# Mutating an antibody Fv against a putative molybdopterin converting factor

Our target was the putative molybdopterin converting factor, subunit 1, from Lentilactobacillus parafarraginis.

Target sequence: MMEVPIKLFAMLQEQLGPEVVISLPDSVTPSLIKTAMATVYPTAKASIDTARVAINQTFAVENQRYRLTAHDEVAIIPPVSGG

Starting Fv, with each chain numbered sequentially: VH: EVKLHQSGAELVNPGASVKISCKAPGYSITKHATEWVKQRPGHGLEWIGEIYALFGLTNYNEKFKDKATFTADTSSNTAYMQLSSLTSDDSAVYYCAKDDITYWGQGTTVTVSS VL: DIELTQSPSSMYASLGERVTITCKASQDIGDMLNWFQQKPGKSPKTLIYHASNLADGVPSRFSGSGSGQDYSLIISSLEFEDMGIYYCLQFFEDPFTFGGGTKLELK

This is the structural model for those sequences.
């Protein structure tokens, strides 16, 4: 387990602020990151569920495992609404 | 040395269920994933899935999602796998393993009688 | 699912011989590959993790190499205790998948 800062945008940023820190395994998938976030912040679950995970400014591939280090940047990016 | 201690061999009737335990005295199951693996002669090794006990997060191989159920008891530092609706295809040795399958339990033989 | 193809499926080798076992992945797996040894009646034992890292307590005659789709387990000088079945595992993408195994027997 390691403490991972998660950058937040749009409605997640409005609900939770620009960054939160959560405890994660160092071997993660996008699903695990989102489930951990929803466990810690249950009132934001709906927003988290519709969001995508990005690692080092690239959208993460569903089902792919990522080995996080202290140098990796993790973000949760809600879908863009309208135009 | 990391050791995982599994429950003993099971002889069970078709259609029954069995629950295999995996104790991890050398580390906390809240800090490391518990993986489950099936081995049958002639069928090799198959990943069943994993549990992250801290979150109760379970992640199943689609092939086994209707067969296996993972749980954990953090107070006893023990992970469990329940196999349901047993058939002869479920006769195998089952292993628990740490993280990305880096350390293995000793295995639990399940034999489904006819 | 990512398929791992091990070669050879079985082999005989002499004591002191250099042995190479290969594992080919159906796509790039980013060095997320482990090697195991399994002796009859025993659970598997991890030899190599993350393609090239020697596990604790494993003799230095074992090594792992490769990248992308092509990986090898090397035994520099075969010893009697090295008989058994060797497996590779990828954990790059779910579901985790194993190679079919390579049975190593003394000549």
């Amino acid at each position: 387990m390691m403490e991972v800062p998660i950058k937040l945008f749009a409605m997640l940023q409005e609900q939770l602020g620009p960054e939160v820190v959560i405890s994660l395994p160092d071997s993660v998938t996008p699903s695990l990151i989102k489930t951990a976030m929803a466990t810690v912040y249950p009132t934001a679950k709906a927003s988290i569920d519709t969001a995508r995970v990005a690692i080092n400014q690239t959208f993460a591939v569903e089902n792919q495992r990522y080995r996080l280090t202290a140098h990796d940047e993790v973000a949760i990016i809600p879908p863009v609404s309208g135009g | 040395e990391v050791k995982l201690h599994q429950s003993g061999a099971e002889l069970v009737n078709p259609g029954a269920s069995v629950k295999i335990s995996c104790k991890a005295p050398g580390y906390s199951i809240t800090k490391h994933a518990t993986e489950w693996v099936k081995q049958r002669p002639g069928h090799g090794l198959e990943w069943i899935g994993e549990i992250y006990a801290l979150f109760g997060l379970t992640n199943y191989n689609e092939k086994f999602k209707d067969k296996a159920t993972f749980t954990a008891d953090t107070s006893s530092n023990t992970a469990y796998m329940q196999l349901s609706s047993l058939t002869s295809d479920d006769s195998a040795v089952y292993y628990c393993a740490k993280d990305d399958i880096t350390y293995w339990g000793q295995g639990t033989t399940v034999t489904v009688s006819s | 699912d990512i398929e791992l193809t091990q070669s050879p499926s079985s082999m005989y080798a002499s004591l002191g011989e250099r042995v190479t076992i290969t594992c080919k992945a159906s796509q790039d797996i980013g060095d997320m590959l482990n090697w195991f040894q399994q002796k009859p009646g025993k659970s598997p034992k991890t030899l190599i993790y993350h393609a090239s890292n020697l596990a604790d307590g494993v003799p230095s005659r074992f090594s792992g190499s490769g990248s992308g789709q092509d990986y090898s387990l090397i035994i520099s000088s075969l010893e009697f205790e090295d008989m058994g079945i060797y497996y590779c595992l990828q954990f790059f993408e779910d579901p985790f998948t194993f190679g079919g195994g390579t049975k190593l027997e003394l000549k």

All the structures and effects I will describe were predicted by a model, and none was measured at the bench.

## 1. Light-chain F91Q

On our first prediction, light-chain F91Q left binding about the same. Both phenylalanine and glutamine only grazed target R65, so there was probably little to lose. Elsewhere, light-chain M32 picked up target R67, and heavy-chain D100 lost its hydrogen bond to target S27. The starting Fv remained our working design.

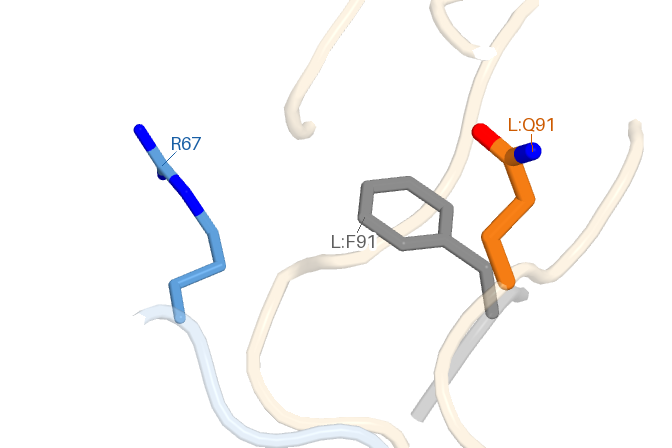
Light-chain F91Q is shown with target R67, with the old side chain gray, the new one orange and the target blue. Only one of the repeated predictions is pictured each time, with dashes for its possible hydrogen bonds; a bond that most other predictions lack is treated as absent in the text.

## 2. Heavy-chain E50L

For heavy-chain E50L, the computed effect on binding was unfavorable. The glutamate had formed a salt bridge with target R65, which leucine cannot do. That may explain the decline, although the variant could not be reliably placed on the target. We kept the glutamate.

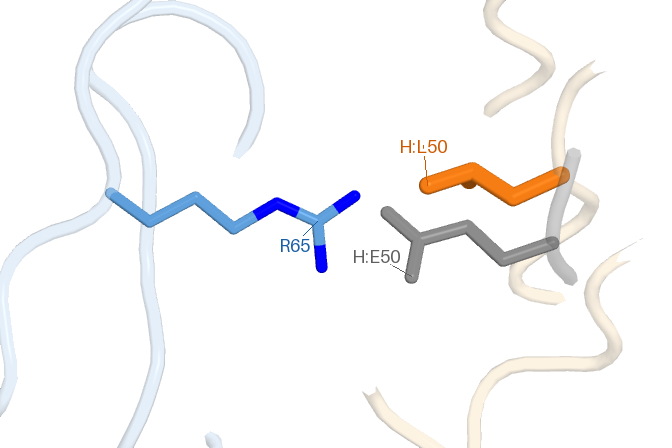
Heavy-chain E50L is shown with target R65.

## 3. Light-chain D94G

When the binder carried light-chain D94G, its predicted affinity fell sharply. The aspartate had made a salt bridge with target R65 and a backbone-to-backbone hydrogen bond with target N63. With no trustworthy structure for the variant, I can only suggest that glycine's flexibility unsettled this stretch of CDR-L3. The aspartate stayed.

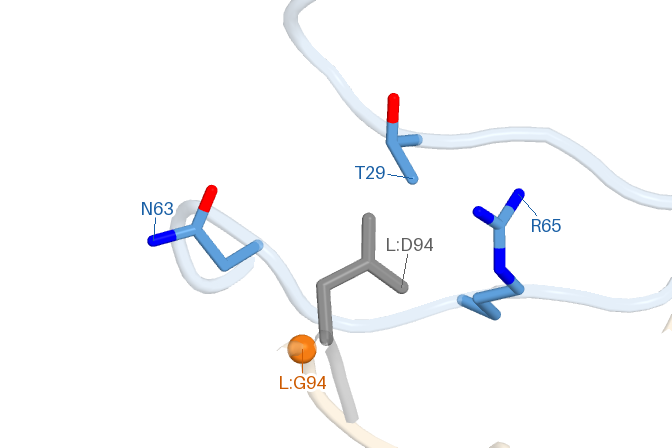
Light-chain D94G is shown with target T29, N63 and R65.

## 4. Heavy-chain D100W and light-chain E93L

Next came heavy-chain D100W with light-chain E93L, and predicted affinity was roughly maintained. Tryptophan gave up a hydrogen bond to target S27 and a salt bridge with R67, lying instead against target P25, S27 and R65. Leucine kept the contact with target N63 and added Q64. Gains and losses may have cancelled, and neither mutation was retained.

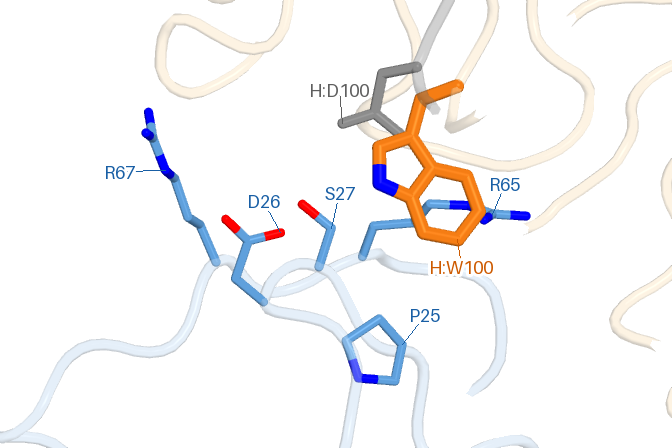
Heavy-chain D100W is shown with target P25, D26, S27, R65 and R67.

## 5. Heavy-chain G56N

With heavy-chain G56N built in, the Fv was predicted to be an essentially unchanged partner. Neither residue made a lasting contact with the target, a reminder that a CDR position need not touch the antigen. We stayed with glycine.

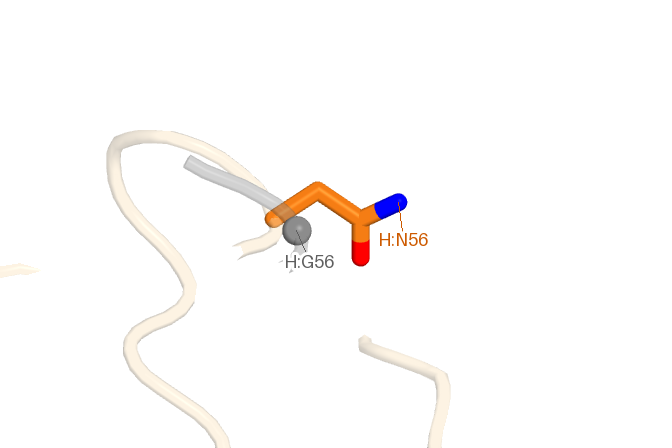
Heavy-chain G56N is shown, with no target residue near enough to draw.

## 6. Heavy-chain Y52K and D100L

After heavy-chain Y52K and D100L, the modelled interface was plausibly far less stable. The tyrosine had rested against target P25 and L32 and hydrogen-bonded to R65, while the aspartate had engaged target S27 and R67. Adding a positive charge and removing a negative one probably suited those arginines poorly. However, no dependable structure emerged, and we cannot blame either mutation alone. Both were dropped.

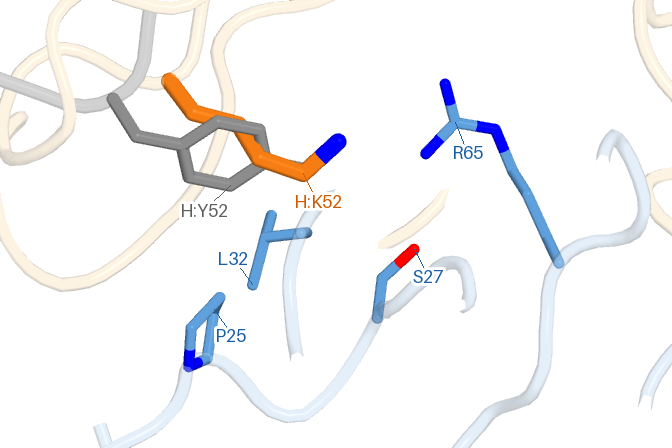
Heavy-chain Y52K is shown with target P25, S27, L32 and R65.

## 7. Heavy-chain F55Y and light-chain F96L

On this prediction, heavy-chain F55Y with light-chain F96L made binding stronger. In CDR-H2, phenylalanine had touched target M1 and A36. Tyrosine, with its extra hydroxyl, hydrogen-bonded to the backbone of target S23 and leaned on the target's helical A36 and T39. The light-chain leucine simply preserved contact with target R65. The new hydrogen bond is a tempting explanation, but the mutations came together, and both entered the working design.

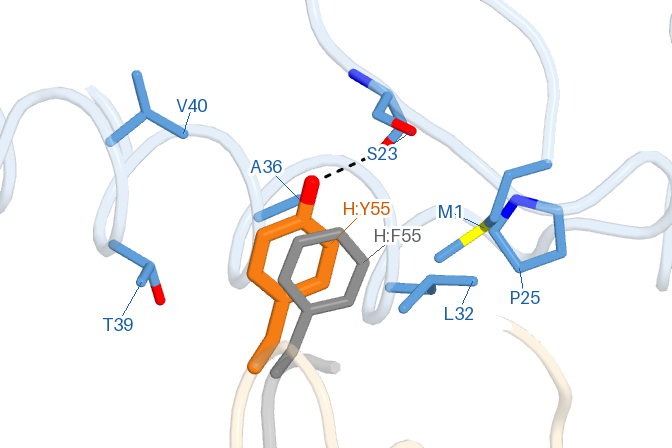
Heavy-chain F55Y is shown with target residues including M1, S23, A36 and T39.

## 8. Light-chain E93M

Light-chain E93M had a favorable computed effect on binding. Glutamate had touched only target N63, whereas methionine reached both N63 and Q64. A long, uncharged side chain apparently covered this target loop better. We carried the methionine forward.

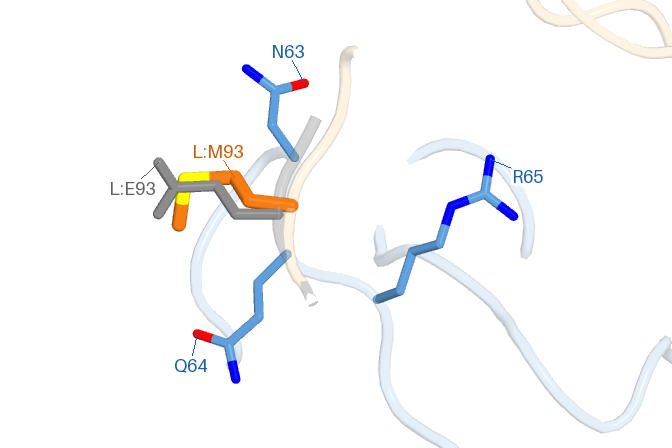
Light-chain E93M is shown with target N63, Q64 and R65.

## 9. Heavy-chain K31Y and light-chain F91H

When the binder carried heavy-chain K31Y and light-chain F91H, its predicted affinity held about steady. Tyrosine settled against target M1, which lysine had only brushed, but heavy-chain L54 lost its own contact there. Histidine, like phenylalanine, scarcely reached target R65. Even with a new salt bridge from heavy-chain E35 to that arginine, there was no net gain, and neither mutation was kept.

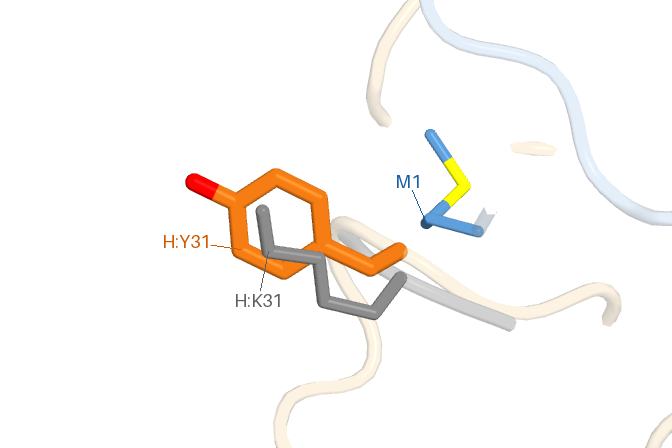
Heavy-chain K31Y is shown with target M1, with the old binder overlaid on the new pose.

## 10. Light-chain M93A

Then came light-chain M93A, and predicted affinity worsened. Where methionine had lain against target N63 and Q64, alanine only skimmed the loop. This suggested that the position needed reach, and that being uncharged was not enough. Methionine stayed.

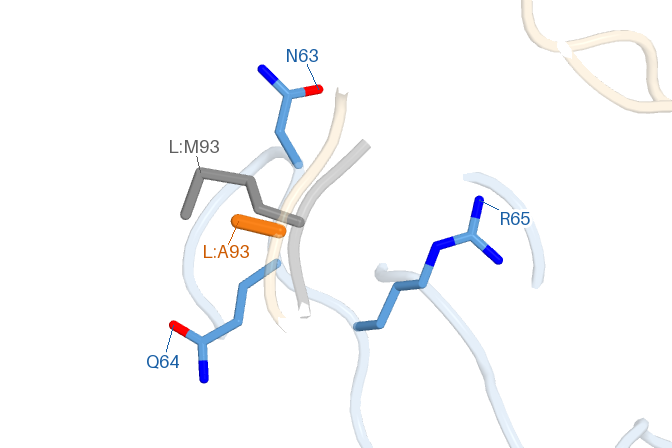
Light-chain M93A is shown with target N63, Q64 and R65.

## 11. Heavy-chain Y55D

With heavy-chain Y55D built in, the Fv was expected to be a looser partner. In the working design, tyrosine hydrogen-bonded to the backbone of target S23 and covered target A36, T39 and V40. Aspartate made only glancing contact with target M1 and S23, and was probably too short and too polar for that largely nonpolar helix face. We kept the tyrosine.

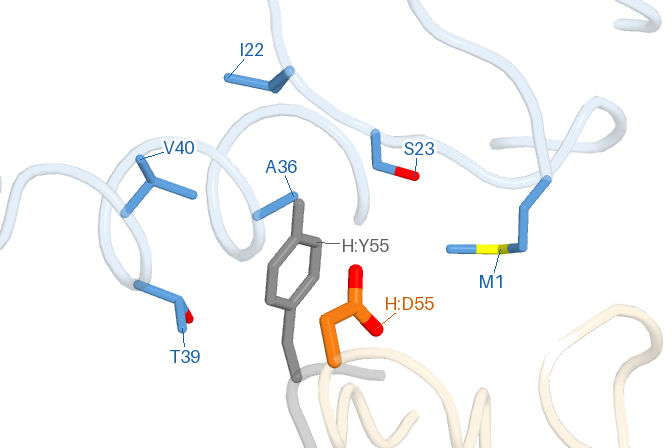
Heavy-chain Y55D is shown with target M1, I22, S23, A36, T39 and V40.

## 12. Heavy-chain Y55R and light-chain F92M

After heavy-chain Y55R and light-chain F92M, the modelled interface was plausibly less stable. Of the tyrosine's contacts, arginine retained only target V40. Methionine preserved the phenylalanine's packing against target Q64 and its backbone hydrogen bond with R65. Elsewhere, packing contacts with target T35, R65 and R67 disappeared. I suspect the lost tyrosine mattered, though this variant did not isolate it. Neither mutation went forward.

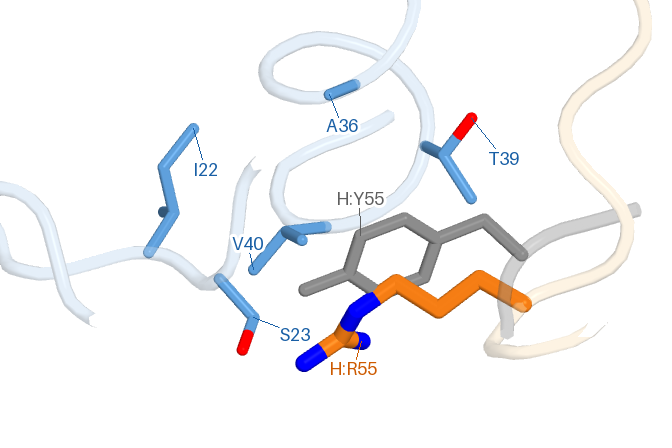
Heavy-chain Y55R is shown with target I22, S23, A36, T39 and V40.

## 13. Heavy-chain L57H

Heavy-chain L57H was predicted to make binding stronger. Leucine had sat against the target's helical L32 and T35. Histidine kept both contacts, added target S31, and hydrogen-bonded to S31 and the backbone of L32. Its ring seemed to suit a surface offering both packing and polar partners. Heavy-chain K31 also gained contact with target M1, and heavy-chain E35 a salt bridge with target R65. The histidine joined the working design.

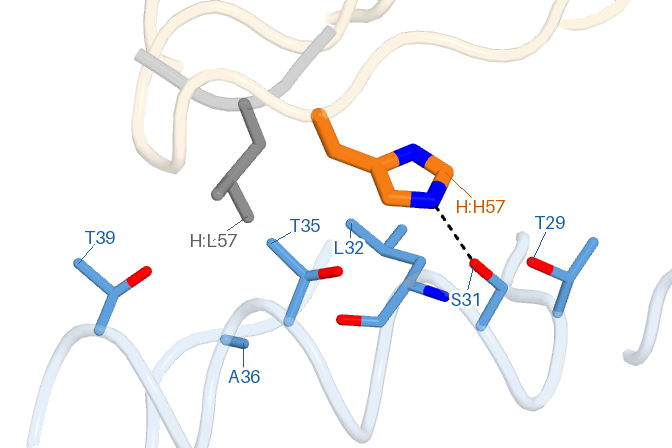
Heavy-chain L57H is shown with target residues including S31, L32 and T35.

## 14. Light-chain G30K

For light-chain G30K, the computed effect on binding was negligible. Neither glycine nor lysine consistently reached the target from this CDR-L1 position, so the added charge presumably had no partner there. Glycine remained.

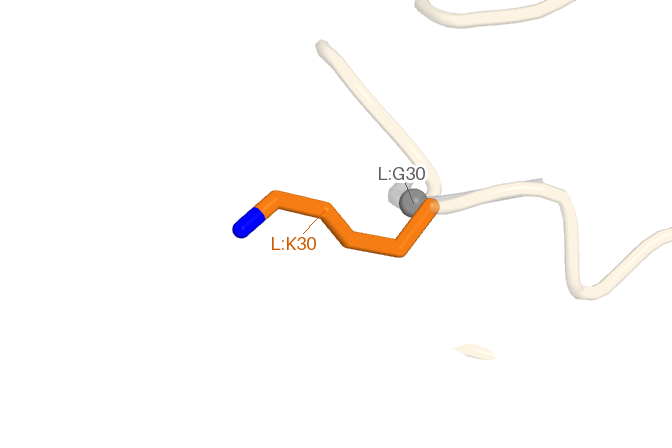
Light-chain G30K is shown, with no target residue within drawing distance.

## 15. Light-chain D94L

When the binder carried light-chain D94L, its predicted affinity held roughly steady. Leucine lost the salt bridge with target R65, but kept the backbone hydrogen bond to target N63 and nestled against T29 and N63. Heavy-chain H57 also gained a hydrogen bond to target T35. Recall how badly glycine fared here in the starting design: perhaps a well-supported backbone mattered more than the charge. The mutation was not adopted.

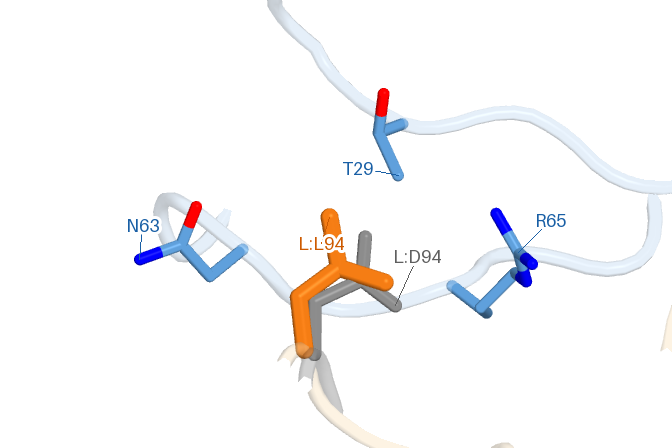
Light-chain D94L is shown with target T29, N63 and R65.

## The resulting design

The best design was variant 13, combining heavy-chain F55Y and L57H with light-chain E93M and F96L. It was predicted to bind far better than the starting Fv, with a confidently modelled interface.

Final sequences: VH: EVKLHQSGAELVNPGASVKISCKAPGYSITKHATEWVKQRPGHGLEWIGEIYALYGHTNYNEKFKDKATFTADTSSNTAYMQLSSLTSDDSAVYYCAKDDITYWGQGTTVTVSS VL: DIELTQSPSSMYASLGERVTITCKASQDIGDMLNWFQQKPGKSPKTLIYHASNLADGVPSRFSGSGSGQDYSLIISSLEFEDMGIYYCLQFFMDPLTFGGGTKLELK

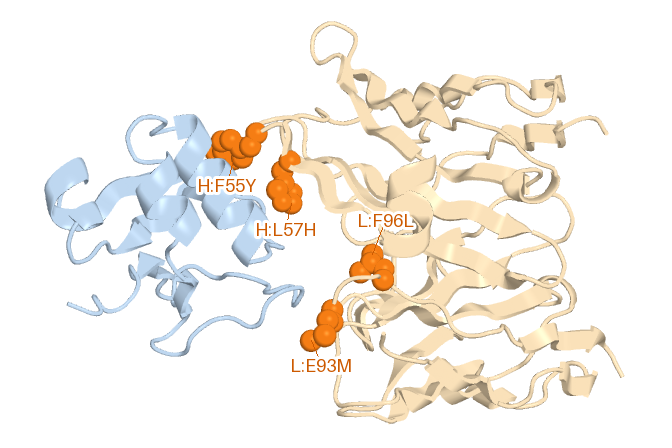
The whole final complex is shown with the target pale blue, the binder pale orange and the mutated side chains as orange spheres.

## What this target wants from a binder

So what did the predictions favor? Along the target's helix, they favored rings that could both pack and hydrogen-bond: histidine at heavy-chain 57, and tyrosine at heavy-chain 55, which also reached the target's strand at S23. Nearby, heavy-chain Y52 covered target P25 and L32.

Around target R65, the favored design placed acids: heavy-chain E35, E50 and D100, and light-chain D94, although leucine was tolerated at that last position. Light-chain L96 added packing against the same arginine. Light-chain 92 and 94 held the target loop backbone to backbone, and between them the predictions preferred a long, uncharged methionine.

They argued against charged residues at heavy-chain 55, leucine at heavy-chain 50, heavy-chain Y52K combined with D100L, and very small residues at light-chain 93 or 94. Mutations at positions that stayed out of the target's reach brought no predicted gain.